# Shaping a minibinder against a Lactobacillus XRE family regulator

The surface covered by the binder was a largely helical face of an XRE family transcriptional regulator from Lactobacillus delbrueckii. It ran from arginines near the target's N-terminus, across a helix bearing serine, tyrosine, glutamine and leucine side chains, to a histidine on the following helix. The starting design, an 86-residue minibinder, met this face with three helices and a loop.

Target sequence: MIRQNSDVRAAIKASGLKQYEVATLMNVSASYLSQLLLQPLSEGHKKRIMAAIKQGESLKGEQE

Starting binder sequence: MSKKEKIKILENKLEAAEEEFENFADSIDDRAVRVFAKQVGGKDPFALPYPPVPKSNPPPSKKDLNTYKRLYQKQENLEKEIKALL

Predicted starting complex, target first:
Amino acid sequence: MIRQNSDVRAAIKASGLKQYEVATLMNVSASYLSQLLLQPLSEGHKKRIMAAIKQGESLKGEQE
Amino acid sequence: MSKKEKIKILENKLEAAEEEFENFADSIDDRAVRVFAKQVGGKDPFALPYPPVPKSNPPPSKKDLNTYKRLYQKQENLEKEIKALL
């Protein structure tokens, strides 16, 4: 079964970030982000998730 | 056991809890999931609209709402445990 928001889920996986880490960067709980991913994302929600992914990738790059 | 090892165990448990939550949501009507998400998640912190809920679906069951709440809370509890060790 294909889950909704496969593009966003793939981006999180590719980032090397845990889902709860993305949620923290968005200032929401892990369970809130998890339930957003159960539904069609608005452009606004998708933009915020993708921004958090980019921020998290940048922070991990600084650790290396 | 080190903090890093404890955090990794909890991260694995949280990932499993996320999967359990998603498997449950897959097992019930999409209308129910949307109703529960609005009810349990509360106001969107970004003030963005939720997708409309189809009117033709049967009303969501209380048993399913209770299961949804339990699985939602399980993730919150695991996240709190992780953050307490960070």

All structures and effects on binding described here were computational predictions, not measurements. Each variant was made from, and compared with, the best design up to that point, called the reference. Substitutions were always in the binder.

## 1. Phe21Ile + Phe46Ala

When the binder took on Phe21Ile + Phe46Ala, its predicted engagement with the target was impaired. Phe21 in helix 1 had rested against target Ser34, Gln35 and Leu38, and Phe46 in the loop against target Met26, Val28, His45 and Arg48. The smaller replacements only grazed those patches, and binder Asp44 lost its hydrogen bonds to the target. Reduced aromatic packing was the likely cause, though the cost could not be divided between the sites.

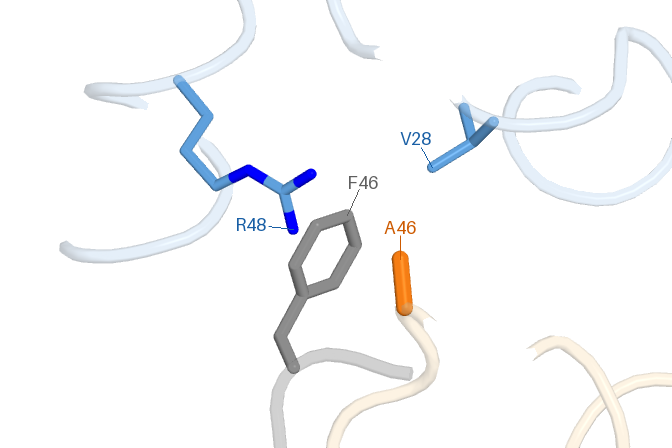
Phe46Ala near target Val28 and Arg48, with the old binder overlaid on the new pose, the old side chain in gray, the new one in orange and target residues in blue. Dashes in these pictures mark polar contacts in a single prediction; only those that persist from model to model count as bonds in the text.

## 2. Ile82Tyr

Ile82Tyr was predicted to be neutral for binding. Either side chain at this helix 3 position lay against target Tyr20. Binder Glu11 lost its hydrogen bond to that tyrosine while binder Glu15 came into contact with it, suggesting a roughly even exchange. The substitution was not kept.

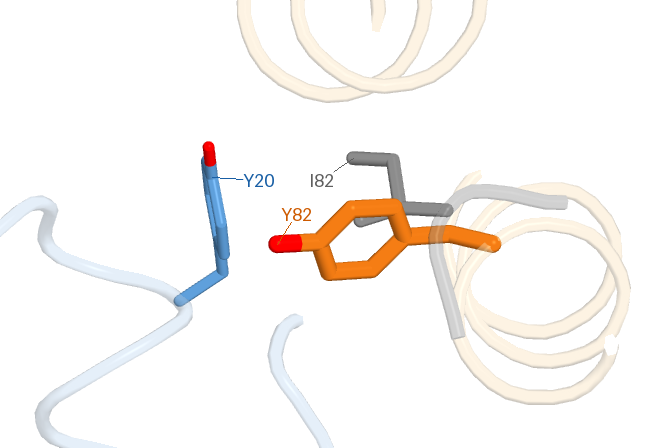
Ile82Tyr beside target Tyr20.

## 3. Arg34Lys + Gln75Lys

With Arg34Lys + Gln75Lys introduced, the computed verdict for binding was impairment. Position 34 in helix 2 shifted its contact from target Pro40 to Gln39. In helix 3, Lys75 still touched target Ser31 and hydrogen-bonded to target Ser34, as the glutamine had. A positive charge may have been unwelcome at that neutral polar site, but the contacts did not clearly explain the decline.

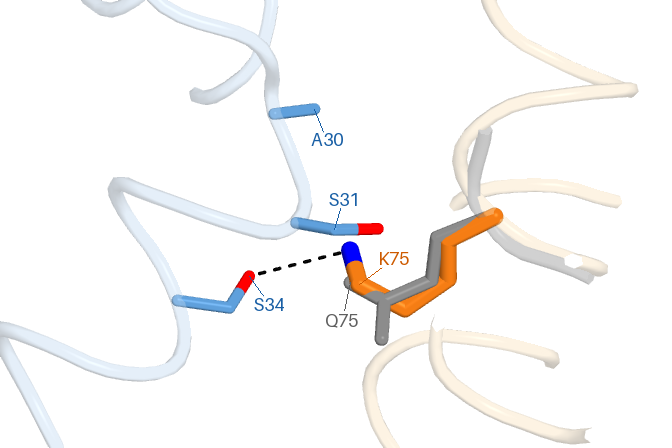
Gln75Lys with target Ala30, Ser31 and Ser34.

## 4. Phe21Leu + Asp44His

Once the binder carried Phe21Leu + Asp44His, its modelled engagement was severely impaired. Leu21 reached target Leu38 but no longer packed against Ser34 or Gln35. In the loop, Asp44 had hydrogen-bonded to target Tyr32 and His45, whereas His44 merely leaned on the tyrosine. Binder Tyr50 and Tyr72 also lost interactions with target Tyr32, so the disruption extended beyond the substituted residues.

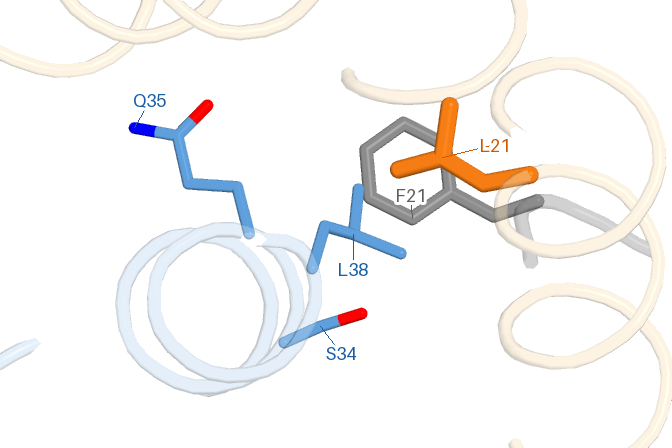
Phe21Leu with target Ser34, Gln35 and Leu38.

## 5. Phe21Leu

Phe21Leu alone was unfavorable for predicted binding. Leucine again kept only the contact with target Leu38, suggesting that a hydrophobic side chain needed the breadth of a ring to cover this patch. The decline was smaller than in variant 4, which implied that Asp44His had added harm there, plausibly by breaking the loop's hydrogen bonds.

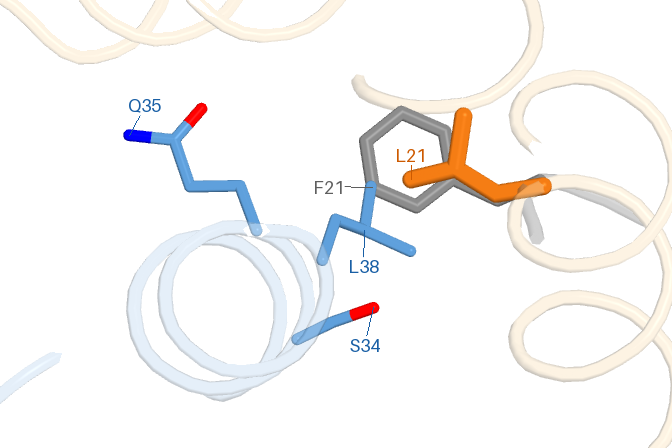
Phe21Leu facing target Ser34, Gln35 and Leu38.

## 6. Phe21Thr + Ala25Val

For Phe21Thr + Ala25Val, the prediction was weaker binding. Phe21 and Ala25, a turn apart on helix 1, had both packed against target Leu38, which their replacements hardly reached. Threonine also gave up target Ser34 and Gln35. The result fitted a need for the ring, although these β-branched residues may also have suited the helix poorly.

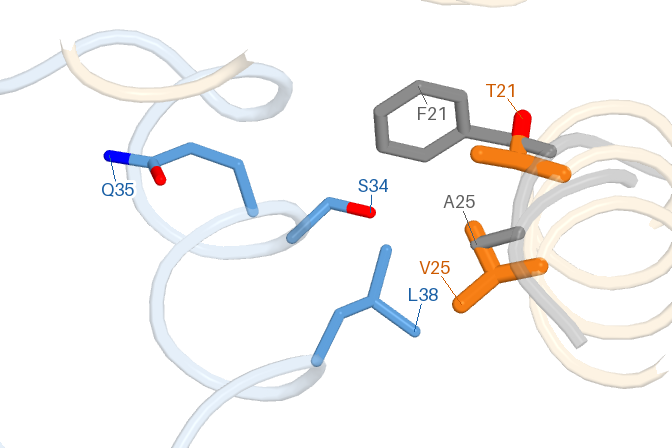
Phe21Thr + Ala25Val near target Ser34, Gln35 and Leu38.

## 7. Glu22Asp

When the binder took on Glu22Asp, its predicted engagement was enhanced. The shorter acid in helix 1 kept the salt bridges to target Arg3 and Arg9, and now lay against Arg3 instead of Leu38. Elsewhere, binder Tyr50 met target His45, and binder Glu76 gained a backbone hydrogen bond with target Ser31. A smaller side chain may have let the surfaces settle together more closely. This variant replaced the starting design as the reference.

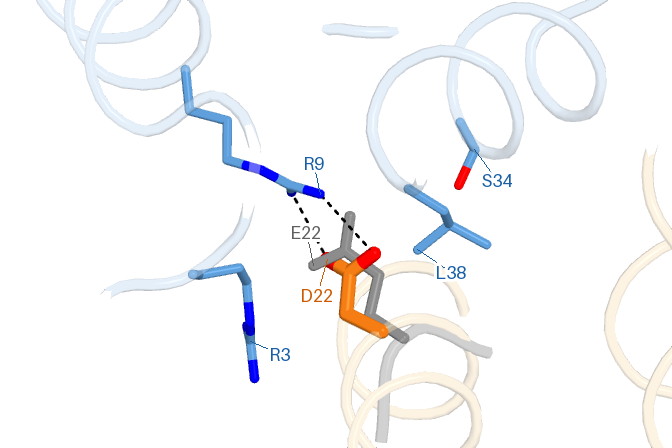
Glu22Asp among target Arg3, Arg9, Ser34 and Leu38.

## 8. Glu18Gln + Asp22Ala

Glu18Gln + Asp22Ala was computed to be favorable for binding. In helix 1, Gln18 added a hydrogen bond to its existing contact with target Gln19; an amide can donate such a bond as well as accept one. Ala22 still touched target Arg3 but gave up the salt bridges to Arg3 and Arg9, which were apparently dispensable in this combination. Neither substitution could be credited alone, and both were carried forward in the new reference.

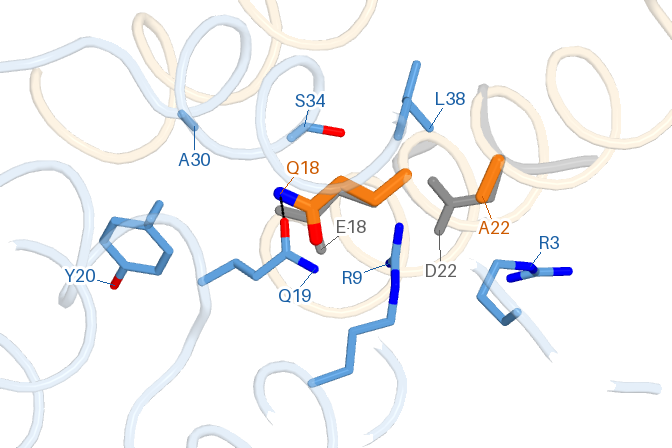
Glu18Gln + Asp22Ala with surrounding target residues, including Arg3, Arg9, Gln19 and Leu38.

## 9. Asp26Tyr + Tyr72Thr

With Asp26Tyr + Tyr72Thr introduced, the computed verdict was a large impairment. Position 26 in helix 1 traded its salt bridge with target Arg3 for contact with Met1, and binder Ala22 and Asn23 lost hold of that arginine too. In helix 3, Tyr72 had spanned target Ser31, Tyr32 and Gln35, whereas threonine reached only Gln35. The missing charge, the missing ring or both could have been responsible.

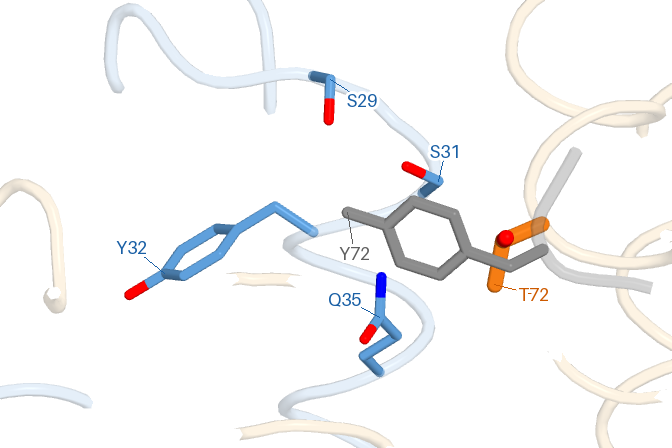
Tyr72Thr near target Ser29, Ser31, Tyr32 and Gln35.

## 10. Asp26Glu

With Asp26Glu in the binder, engagement was expected to be preserved. The longer acid kept the salt bridge to target Arg3, suggesting that the flexible arginine could accommodate a carboxylate at either distance. The reference retained Asp26.

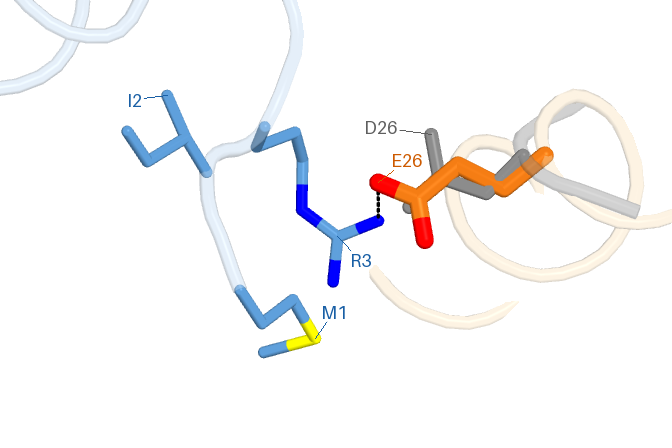
Asp26Glu beside target Met1, Ile2 and Arg3.

## 11. Gln18Tyr + Lys83Gln

Gln18Tyr + Lys83Gln was unfavorable for modelled binding. Tyr18 spread over target Gln19, Ala30 and Ser34 and hydrogen-bonded to the backbone of target Tyr20, but lost the bond to Gln19. Near the end of helix 3, Gln83 failed to keep the lysine's hydrogen bond to target Thr24. The wider footprint apparently did not make up for the lost polar interactions, though neither substitution was tested separately.

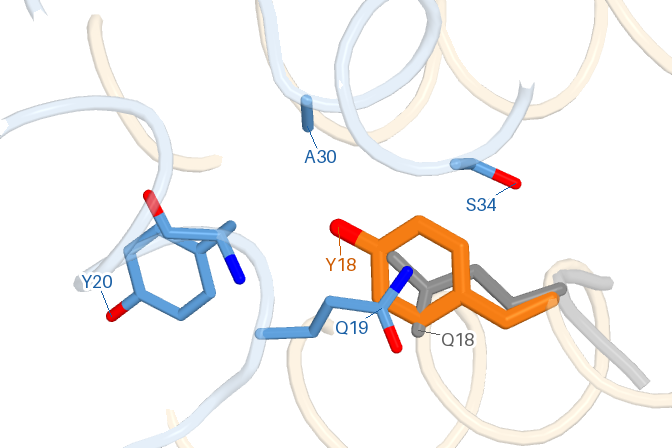
Gln18Tyr with target Gln19, Tyr20, Ala30 and Ser34.

## 12. Glu15Asn + Leu48Ser

For Glu15Asn + Leu48Ser, the verdict on predicted binding was impairment. Glu15 in helix 1 had only brushed target Lys13 and Lys18, while Leu48 in the loop had sat against target Gly44 and His45. Neither replacement held a lasting contact. Lost leucine packing was a plausible cause, although weaker charge attraction to the lysines may have contributed.

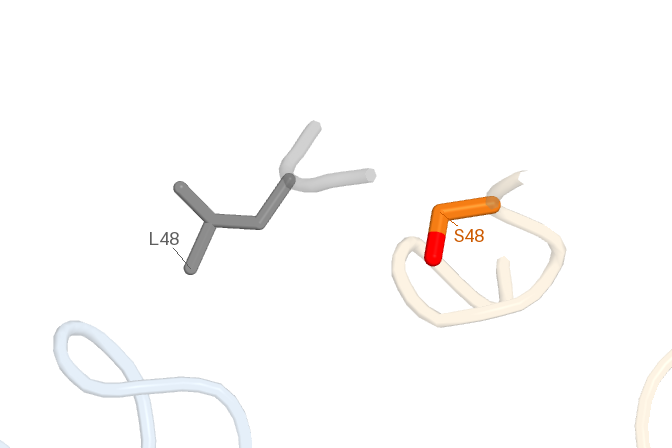
Leu48Ser, with the old binder overlaid on the new pose and no target residue near enough to be drawn.

## 13. Lys8Arg + Glu19Asp

When the binder took on Lys8Arg + Glu19Asp, both in helix 1, its predicted engagement was essentially unchanged. Lys8 had been near the similarly charged target Lys18, whereas Arg8 made no persistent contact. Asp19 maintained the salt bridge to target Arg3, so acid length again seemed to matter little. Neither substitution was adopted.

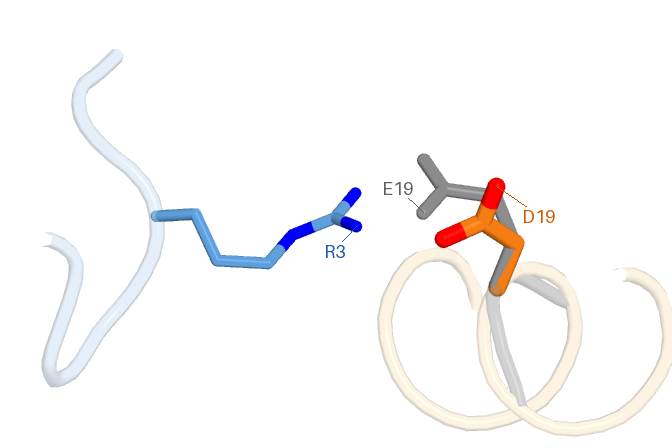
Glu19Asp beside target Arg3.

## 14. Asp26Trp + Ala37Ser

Asp26Trp + Ala37Ser was predicted to be strongly unfavorable for binding. Trp26 lay across target Met1, Arg3 and Arg9 but could form no salt bridge, and binder Glu19, Ala22 and Asn23 all lost their interactions with Arg3. Ser37 in helix 2 kept the alanine's contacts and added a hydrogen bond to target Gln39. As in variant 9, an aromatic residue at position 26 appeared to disturb the arginine's surroundings, although neither variant isolated that effect.

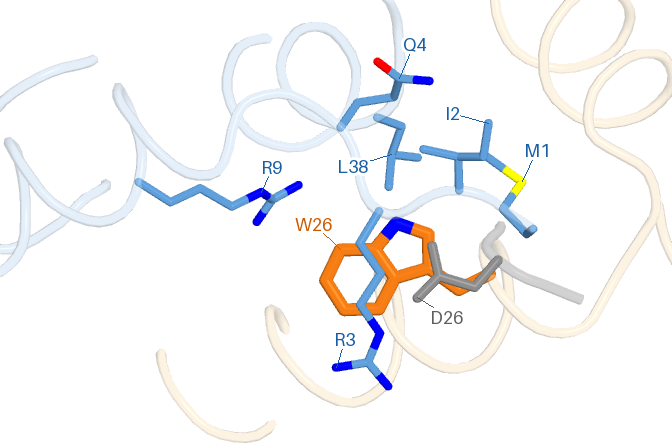
Asp26Trp among target residues including Met1, Arg3 and Arg9.

## 15. Ala37Leu

With Ala37Leu introduced, the computed verdict was no appreciable change. Leucine packed against target Gln35 and Gln39, but the backbone hydrogen bond with Gln35 disappeared. The site seemed to have room for a larger side chain, with added packing perhaps offsetting the lost bond. Ala37 stayed in the reference.

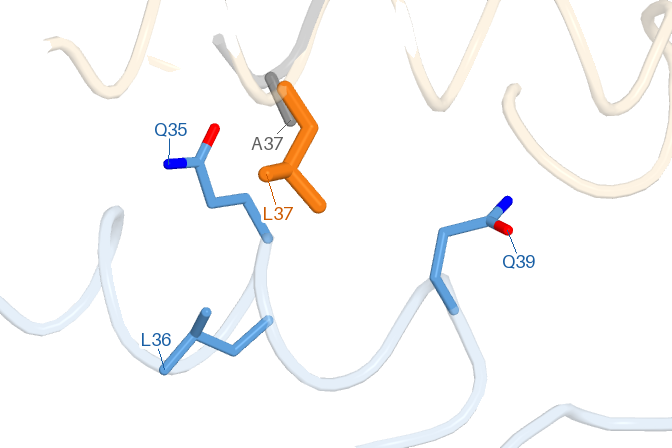
Ala37Leu near target Gln35, Leu36 and Gln39.

## 16. Tyr68Phe + Lys69Arg

Once the binder carried Tyr68Phe + Lys69Arg in helix 3, its modelled engagement was weakened. Lacking the hydroxyl, Phe68 kept target Leu38 but lost its hydrogen bond and packing with Gln35. Backbone hydrogen bonds elsewhere with target Ser31 and Gln35 also vanished. Position 69 had no stable contact in either form, making the hydroxyl the likelier, though unproven, explanation.

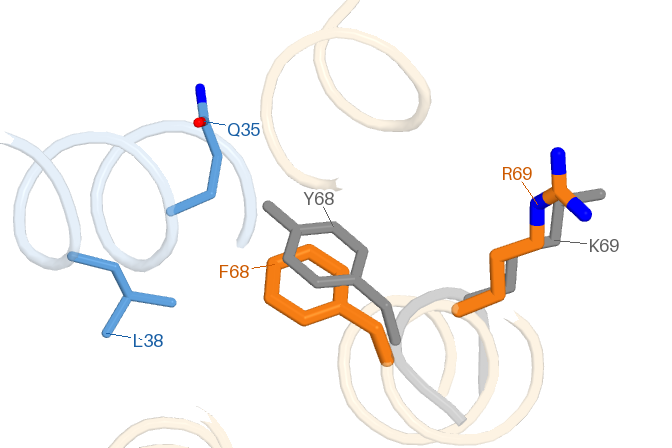
Tyr68Phe + Lys69Arg with target Gln35 and Leu38.

## 17. Gly41Asn + Gln75Asn

Gly41Asn + Gln75Asn was highly unfavorable for predicted binding. In helix 2, Asn41 pressed against target Tyr32 and hydrogen-bonded to Gln35, residues the glycine had scarcely touched, while nearby binder Asp44 lost its bonds to target Tyr32 and His45. The shorter Asn75 stayed on target Ser31 but no longer bonded to Ser34. Crowding near the loop and insufficient reach from helix 3 were both plausible causes.

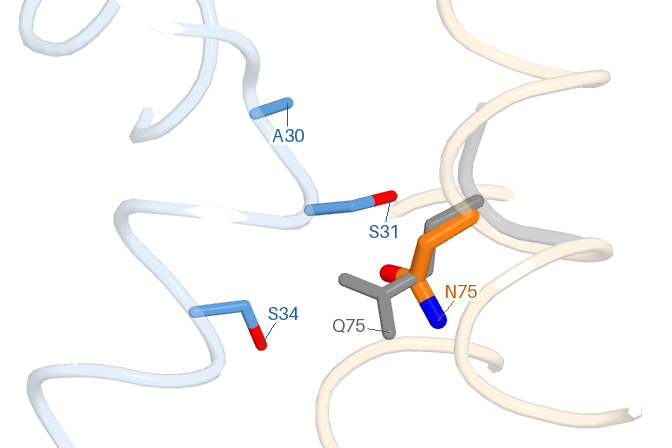
Gln75Asn with target Ala30, Ser31 and Ser34.

## 18. Asp30Leu

For Asp30Leu, the prediction was about the same binding. Asp30 in helix 2 had made no consistent contact, whereas leucine reached target Gln4 and Pro40. This extra packing, probably at the rim of the interface, brought no clear benefit and was not carried forward.

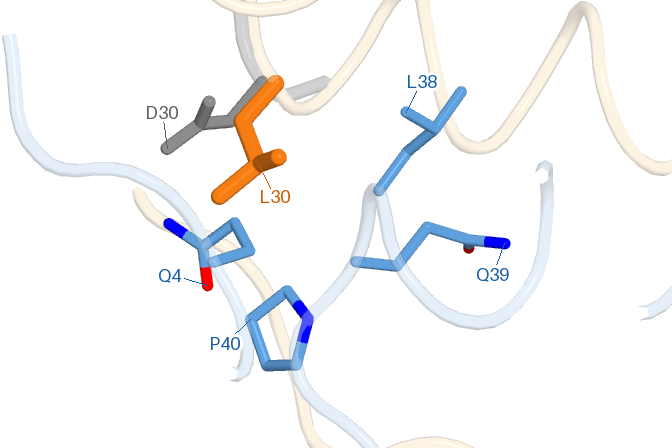
Asp30Leu near target Gln4, Leu38, Gln39 and Pro40.

## The final design and what the target favored

The best design overall was variant 8, which differed from the start by Glu18Gln + Glu22Ala. It was predicted to bind better than the starting design, and its interface was modelled with confidence.

Final binder sequence: MSKKEKIKILENKLEAAQEEFANFADSIDDRAVRVFAKQVGGKDPFALPYPPVPKSNPPPSKKDLNTYKRLYQKQENLEKEIKALL

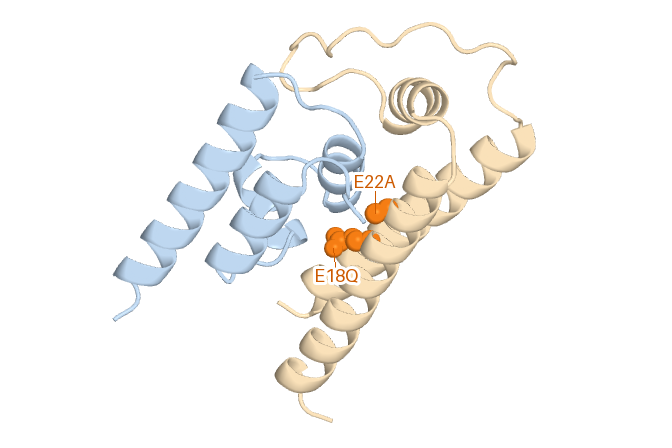
The whole final complex, with the target in pale blue, the binder in pale orange and the side chains changed by Glu18Gln + Glu22Ala as orange spheres.

The predictions favored broad aromatic coverage of the target helix running from Ser31 to Leu38. The clearest case was binder Phe21, where even leucine fell short. Paired substitutions gave less direct support for keeping Tyr68 with its hydroxyl, Tyr72, Gln75 and a small residue at position 41. In the binder's loop, they pointed to Asp44 for hydrogen bonding to target Tyr32 and His45, with hydrophobic Phe46 and Leu48 packing alongside.

Around target Arg3, the models supported keeping acids at binder positions 19 and 26, where either aspartate or glutamate served. Position 22 did better with a side chain shorter than glutamate, and needed no charge when paired with Gln18 facing target Gln19. Binder positions 30, 37 and 82 tolerated larger or more hydrophobic residues without gain. The changes to avoid, according to the predictions, were shrinking the central aromatics, placing a bulky ring at position 26, and adding contacts at the expense of the polar networks around target Arg3 and Tyr32.